Biochemist: The starting design is an 81-residue minibinder against a Rieske (2Fe-2S) protein from Microvenator marinus.

The target is: MDVDSEHTFYKVCREEEIQENEGKLVHAGTKKLALFLVEGQYYCIQNFCPHAGGFLALGPVEGFIVRCPRHAWGFDMRSGACKTNPRYEANCYPVKTQDGEIWVGLPNSTDPL

The starting binder is: GYSRYQANDAFEMFMEIVMASPKLKKEFAKVLKKAKSDKEFRRLIRKMGKKNGLSSRYIEVAAEHNSRSDFADAFEYLLSQ

How does it sit?

Structural biologist: Every structure and binding effect we discuss is computed, not measured. Binder helix 1 lies against target Lys31, Gln46, Phe48 and Asn91. Helix 4 reaches the target's tail at Leu113, while helix 5 covers the target loops spanning His51 to Phe55 and Arg70 to His71.

Biochemist: Take E76R in the binder: good idea or bad idea?

Structural biologist: Bad idea; predicted binding drops. Binder Glu76 forms a salt bridge with target Arg70. Arginine puts a positive charge beside that positive residue, probably turning attraction into repulsion. The starting design remains the current lead.

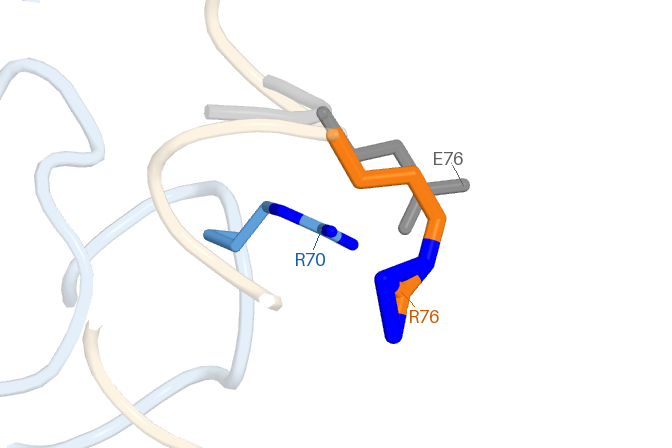
E76R beside target Arg70, with the old side chain gray, the new one orange and target residues blue. These views use one predicted model apiece and draw its polar contacts as dashes; the text goes by what most predictions agree on, which may be fewer bonds.

Biochemist: Assume R4P is introduced. Is binding predicted to drop?

Structural biologist: Yes, it's predicted to drop. Binder Arg4 only grazes the target, whereas proline rests against target Glu89. Binder Gln6 gains contact with the target's tail, but binder Tyr5 loses target Tyr93 and Pro107. Proline's constrained backbone may shift the start of helix 1.

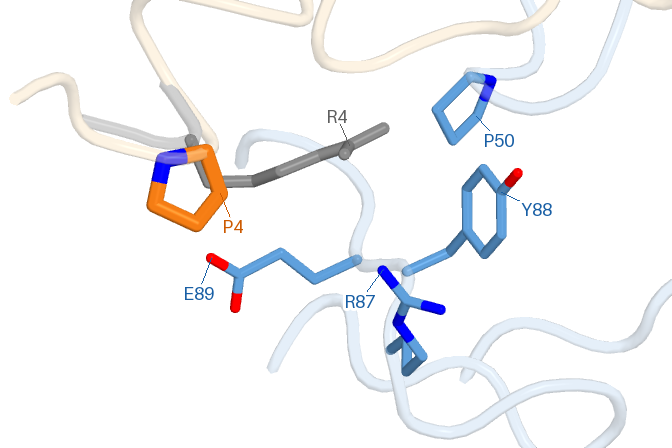
R4P with target Pro50, Arg87, Tyr88 and Glu89.

Biochemist: Does D70L make this a better binder?

Structural biologist: No, a far worse one in the prediction. Binder Asp70, in helix 5, lies against target His51 and hydrogen-bonds to target Tyr88. The leucine candidate has no reliable placement on the target, suggesting that this spot needs a polar group.

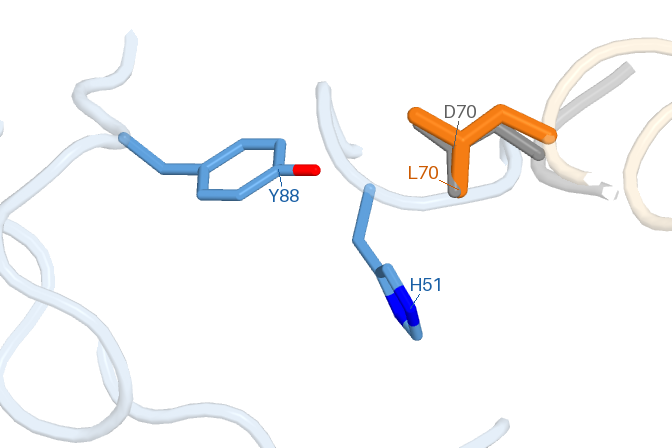
D70L with target His51 and Tyr88.

Biochemist: Is the E60R candidate worth pursuing?

Structural biologist: Not for predicted binding, which is about unchanged. Neither side chain at this helix 4 position keeps hold of the target. Binder Arg57 gains a salt bridge with target Asp111, to no evident benefit, so the mutation is left behind.

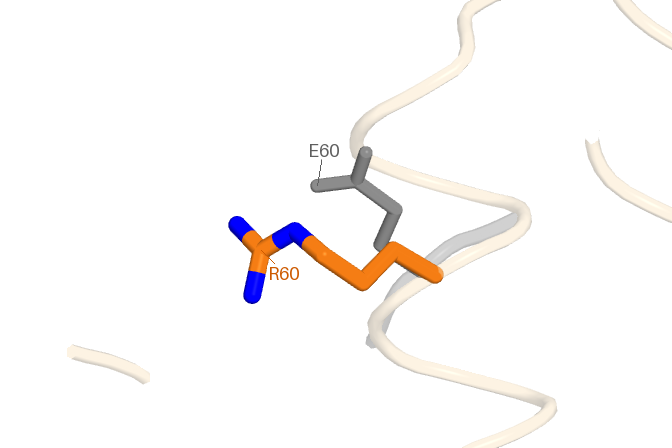
E60R, with no target residue near enough to draw.

Biochemist: What about E12V, good idea or bad?

Structural biologist: Bad; computed binding falls sharply. Binder Glu12, in helix 1, pairs with target Lys31 and leans on target Phe48. With valine, no convincing complex emerges. Valine lacks both the charge and the reach of glutamate, and either loss could matter.

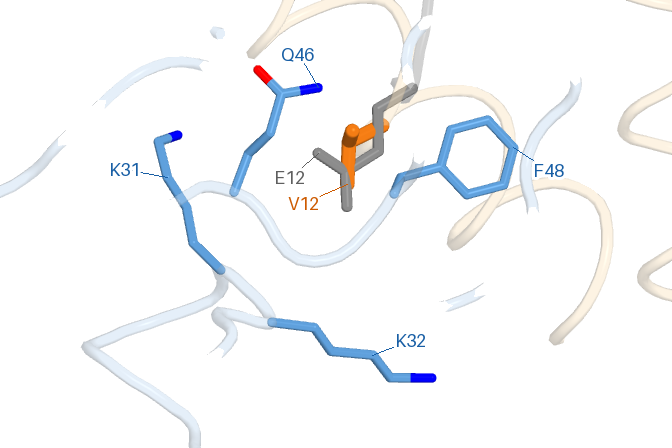
E12V with target Lys31, Lys32, Gln46 and Phe48.

Biochemist: Suppose H65R goes in. Is binding expected to fall?

Structural biologist: No, it's expected to rise. Binder His65, in helix 4, has no lasting target contact, but arginine lies against target Tyr88, probably thanks to its longer reach. Binder Arg4 also meets target Glu89, and the backbones of binder Ala74 and target Ala52 form a hydrogen bond. This becomes the current lead.

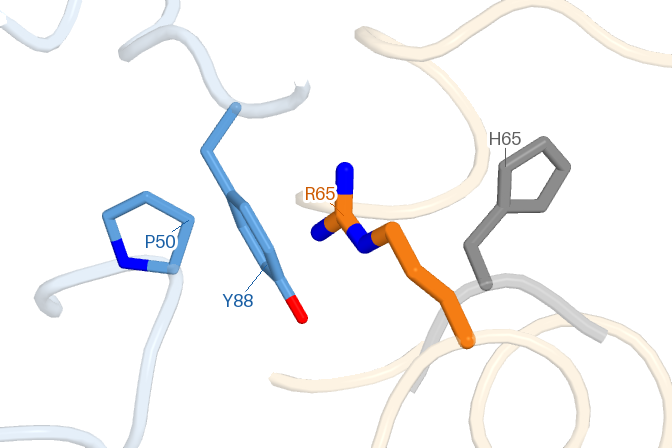
H65R with target Pro50 and Tyr88.

Biochemist: Does Y77Q improve on that?

Structural biologist: No, it's modelled as a worse binder. Binder Tyr77, in helix 5, spreads over target Gly53, Gly54, Phe55 and Arg70; glutamine keeps only Arg70. Glycines leave backbone exposed, which a broad ring probably covers better. New hydrogen bonds from binder Arg65 to target Arg87 and Tyr88 don't make up the loss.

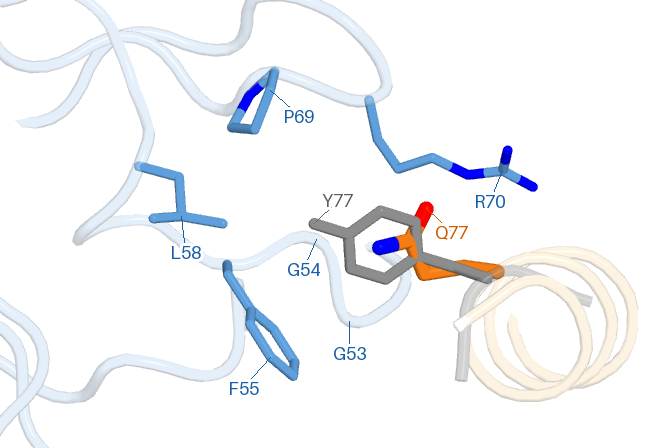
Y77Q with target Gly53, Gly54, Phe55 and Arg70.

Biochemist: Is D70E worth taking further?

Structural biologist: Not for binding, which is predicted to stay about level. In the current lead, binder Asp70 hydrogen-bonds to target His51. Glutamate rests against that histidine and bonds to target Tyr88 instead, so either acid apparently finds a partner. Aspartate stays.

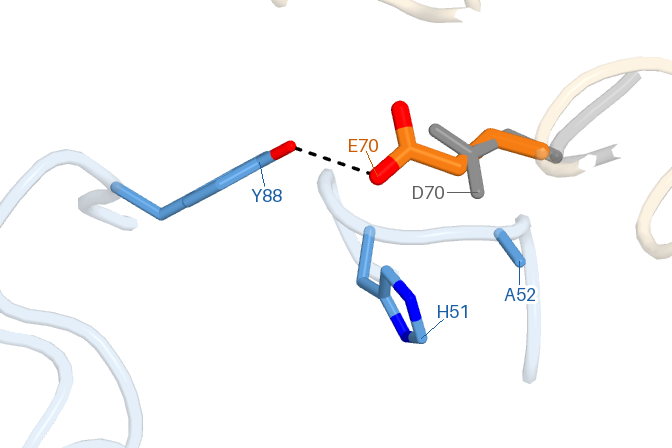
D70E with target His51, Ala52 and Tyr88.

Biochemist: And Y5R: a good move or a bad one?

Structural biologist: A good one; predicted affinity rises. Like binder Tyr5, arginine touches target Asn91 and hydrogen-bonds to the backbone of target Cys92. The backbone hydrogen bond to target Asn91 disappears, as does binder Tyr77's contact with target Gly53, while binder Arg65's backbone gains a bond to target Tyr88. These exchanges don't clearly explain the gain. Y5R joins H65R in the current lead.

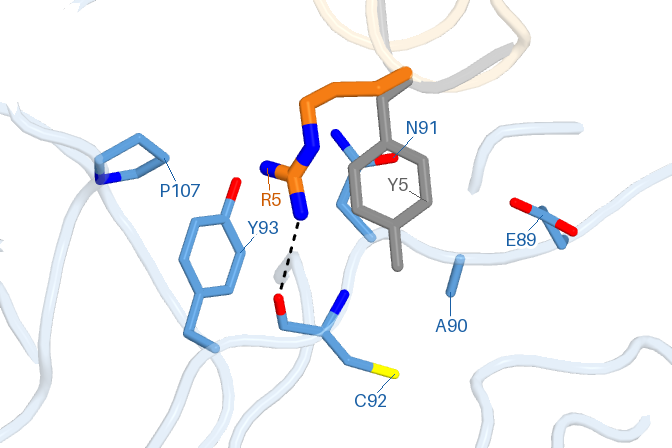
Y5R with target Asn91, Cys92, Tyr93 and Pro107.

Biochemist: Assume R65F is added. Is binding predicted to weaken?

Structural biologist: Yes, it's predicted to weaken. Binder Arg65 hydrogen-bonds to the backbone of target Arg87. Phenylalanine sits against target Arg87 and Tyr88 but can hydrogen-bond only through its own backbone. Despite gains elsewhere, binder Gln6 and Asn66 lose bonds to the backbones of target Asp111 and His51, respectively. A rigid ring may fit less easily here.

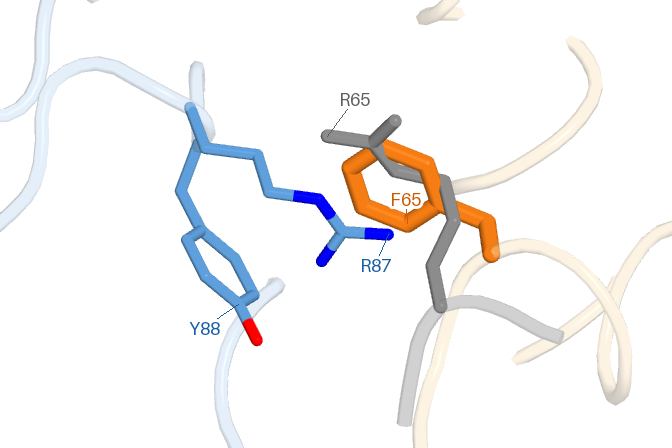
R65F with target Arg87 and Tyr88.

Biochemist: Does R65Q make a better binder?

Structural biologist: No, the prediction is much the same. Glutamine keeps the backbone hydrogen bond to target Tyr88 and nestles against that residue, while binder Gln6 adds a bond to target Asp111. Since histidine and phenylalanine both trail arginine, a flexible polar side chain may matter more than charge. The current lead keeps arginine.

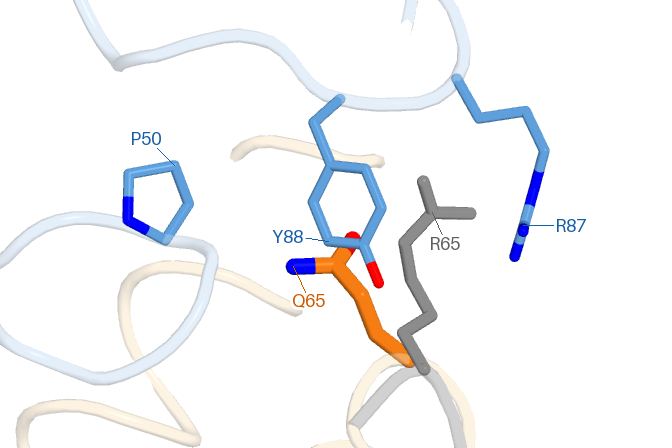
R65Q with target Pro50, Arg87 and Tyr88.

Biochemist: Is the R4G candidate worth following up?

Structural biologist: Not for computed binding, which holds steady. Binder Arg4 now hydrogen-bonds to the backbone of target Arg87 and forms a salt bridge with target Glu89, whereas glycine hardly reaches the target. Binder Arg65 takes over that salt bridge, which may compensate. Glycine isn't carried forward.

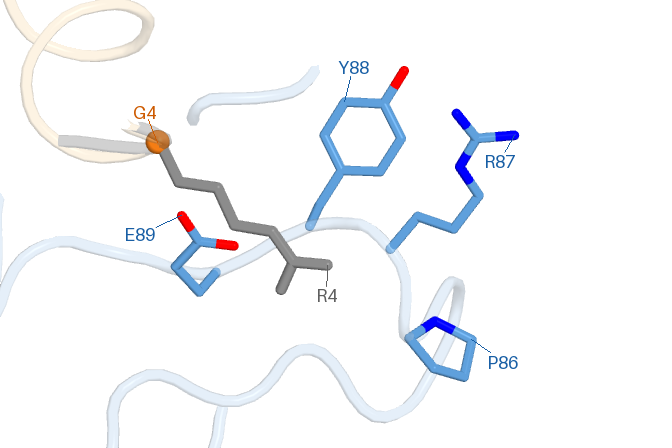
R4G with target Pro86, Arg87, Tyr88 and Glu89.

Biochemist: Y2I, then: good idea or bad idea?

Structural biologist: Bad idea; modelled binding drops. Binder Tyr2, in the opening loop, just brushes target Leu113, and isoleucine makes no consistent contact. Binder Gln6 loses its bond to the backbone of target Asp111, while binder Tyr77 regains target Gly53. The effect may be indirect, as the local contacts explain little.

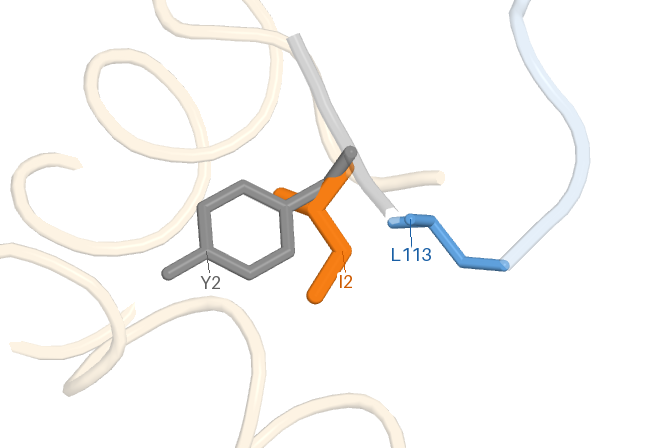
Y2I with target Leu113.

Biochemist: Suppose D70L goes into the current lead, with H65R and Y5R present. Is binding predicted to drop?

Structural biologist: Yes, it's predicted to drop steeply. Leucine cannot reproduce binder Asp70's hydrogen bond to target His51, and again the candidate can't be placed with confidence. Given that glutamate is tolerated, losing the acidic, hydrogen-bonding group is the likely problem.

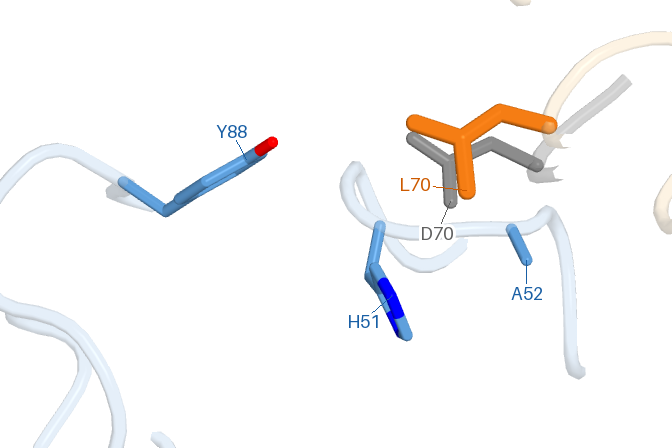
D70L with target His51, Ala52 and Tyr88.

Biochemist: Does L78F make the binder better?

Structural biologist: No, it's predicted to be worse. Binder Leu78, in helix 5, rests on target Phe55. Phenylalanine keeps that contact and adds target Phe48, and binder Arg65 settles against target Tyr88. The contacts don't account for the decline, though the larger ring might be awkward to accommodate.

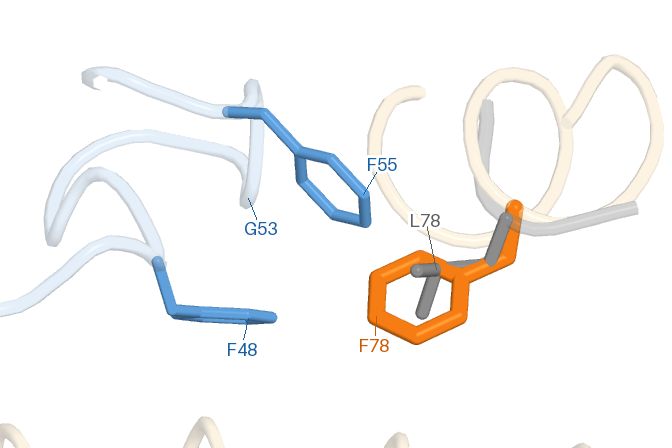
L78F with target Phe48, Gly53 and Phe55.

Biochemist: Is E12R worth pursuing?

Structural biologist: No, it's expected to bind far worse. Binder Glu12's salt bridge with target Lys31 is impossible for arginine, and no trustworthy bound arrangement appears. Repulsion may contribute, but neutral valine also fares very poorly, which points to the missing acid.

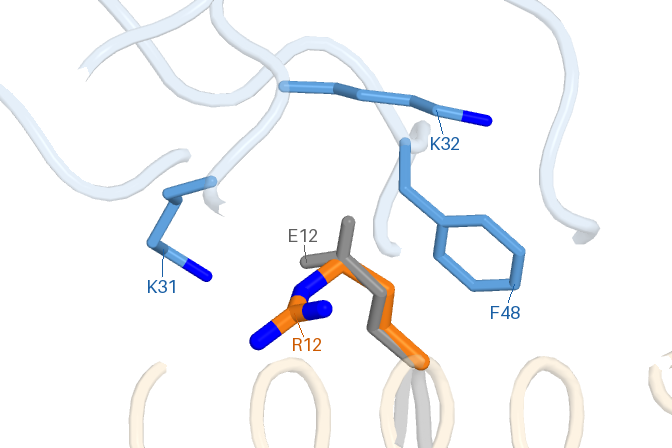
E12R laid onto the earlier design's pose, with target Lys31, Lys32 and Phe48.

Biochemist: How about N66I, good or bad?

Structural biologist: Bad; predicted binding falls a long way. Binder Asn66, in the loop between helices 4 and 5, hydrogen-bonds to the backbone of target Pro50 and His51. Isoleucine's side chain can't do that, and the candidate's position on the target becomes uncertain. Those bonds probably anchor the loop.

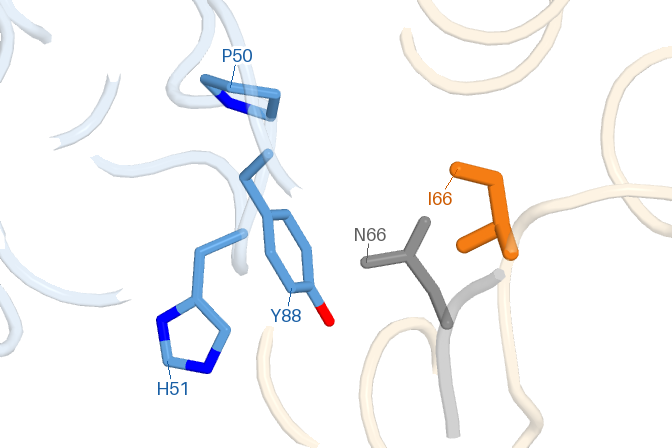
N66I with target Pro50, His51 and Tyr88.

Biochemist: Assume L78D is introduced. Does computed binding fall?

Structural biologist: Yes, computed binding falls. Aspartate gives up binder Leu78's contact with target Phe55, and binder Ala74 no longer fits snugly against target Ala52. Gains elsewhere, including a salt bridge from binder Asp73 to target Arg70, don't compensate. A short, charged side chain probably suits this aromatic patch poorly.

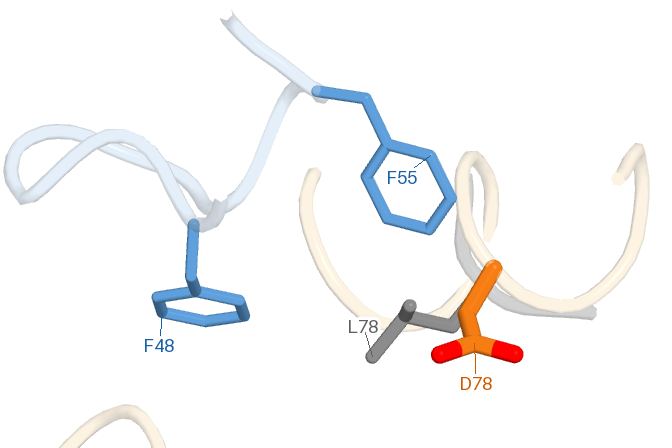
L78D with target Phe48 and Phe55.

Biochemist: Does R4K make this a better binder?

Structural biologist: Yes, it's predicted to. Lysine still lies against target Arg87 and Glu89, though without binder Arg4's hydrogen bond and salt bridge. Meanwhile binder Gln6 gains a hydrogen bond to target Asp111, and binder Arg65 bonds to the backbone of target Pro50 and rests on target Tyr88. The benefit may come from those neighbours settling differently. The mutation is kept.

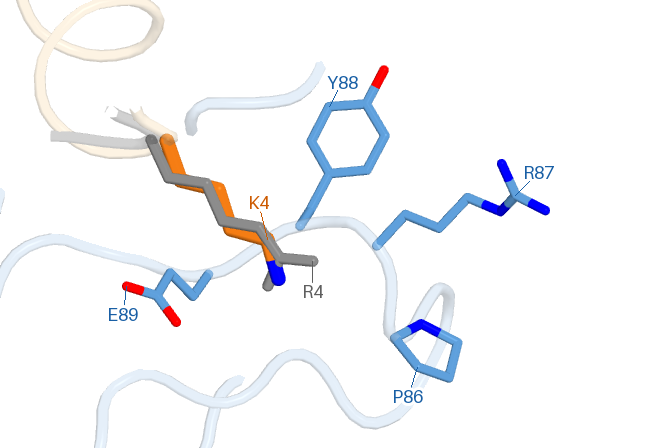
R4K with target Pro86, Arg87, Tyr88 and Glu89.

Biochemist: Which design comes out best overall?

Structural biologist: R4K/Y5R/H65R, which is predicted to bind far better than the start and has a confidently modelled interface.

Its sequence is: GYSKRQANDAFEMFMEIVMASPKLKKEFAKVLKKAKSDKEFRRLIRKMGKKNGLSSRYIEVAAERNSRSDFADAFEYLLSQ

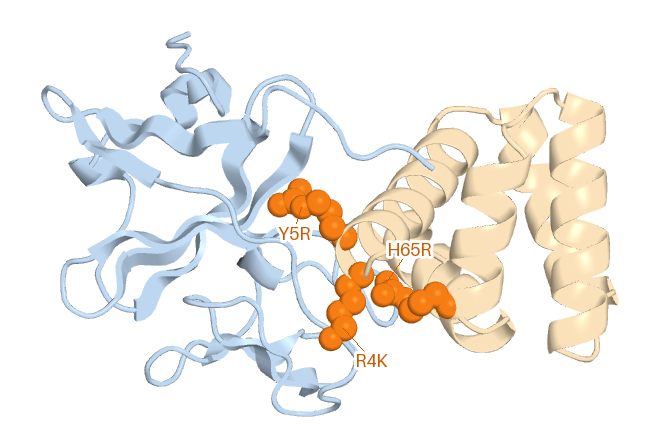
The whole final complex, with the target pale blue, the binder pale orange and the R4K/Y5R/H65R side chains as orange spheres.

Biochemist: So what does this target want from a binder?

Structural biologist: The predictions favor keeping the polar anchors above all: binder Glu12 against target Lys31, binder Asn66 against the backbone of target Pro50 and His51, and aspartate or glutamate at binder position 70, beside target His51 and Tyr88. Further along helix 5, they favor binder Glu76 opposite target Arg70, the ring of binder Tyr77 over target Gly53 to Phe55, and binder Leu78 on target Phe55.

Facing the target loop from Arg87 to Cys92, they favor long, flexible polar side chains: lysine at binder position 4, arginine at 5, and arginine or glutamine at 65.

In the binder, they argue most strongly against aliphatic replacements at 12, 66 and 70 and a reversed charge at 12. They also disfavor arginine at 76, glutamine at 77, aspartate at 78, proline at 4 and isoleucine at 2. Phenylalanine at 65 or 78 adds packing yet lowers predicted binding, so touching more of the target is not enough.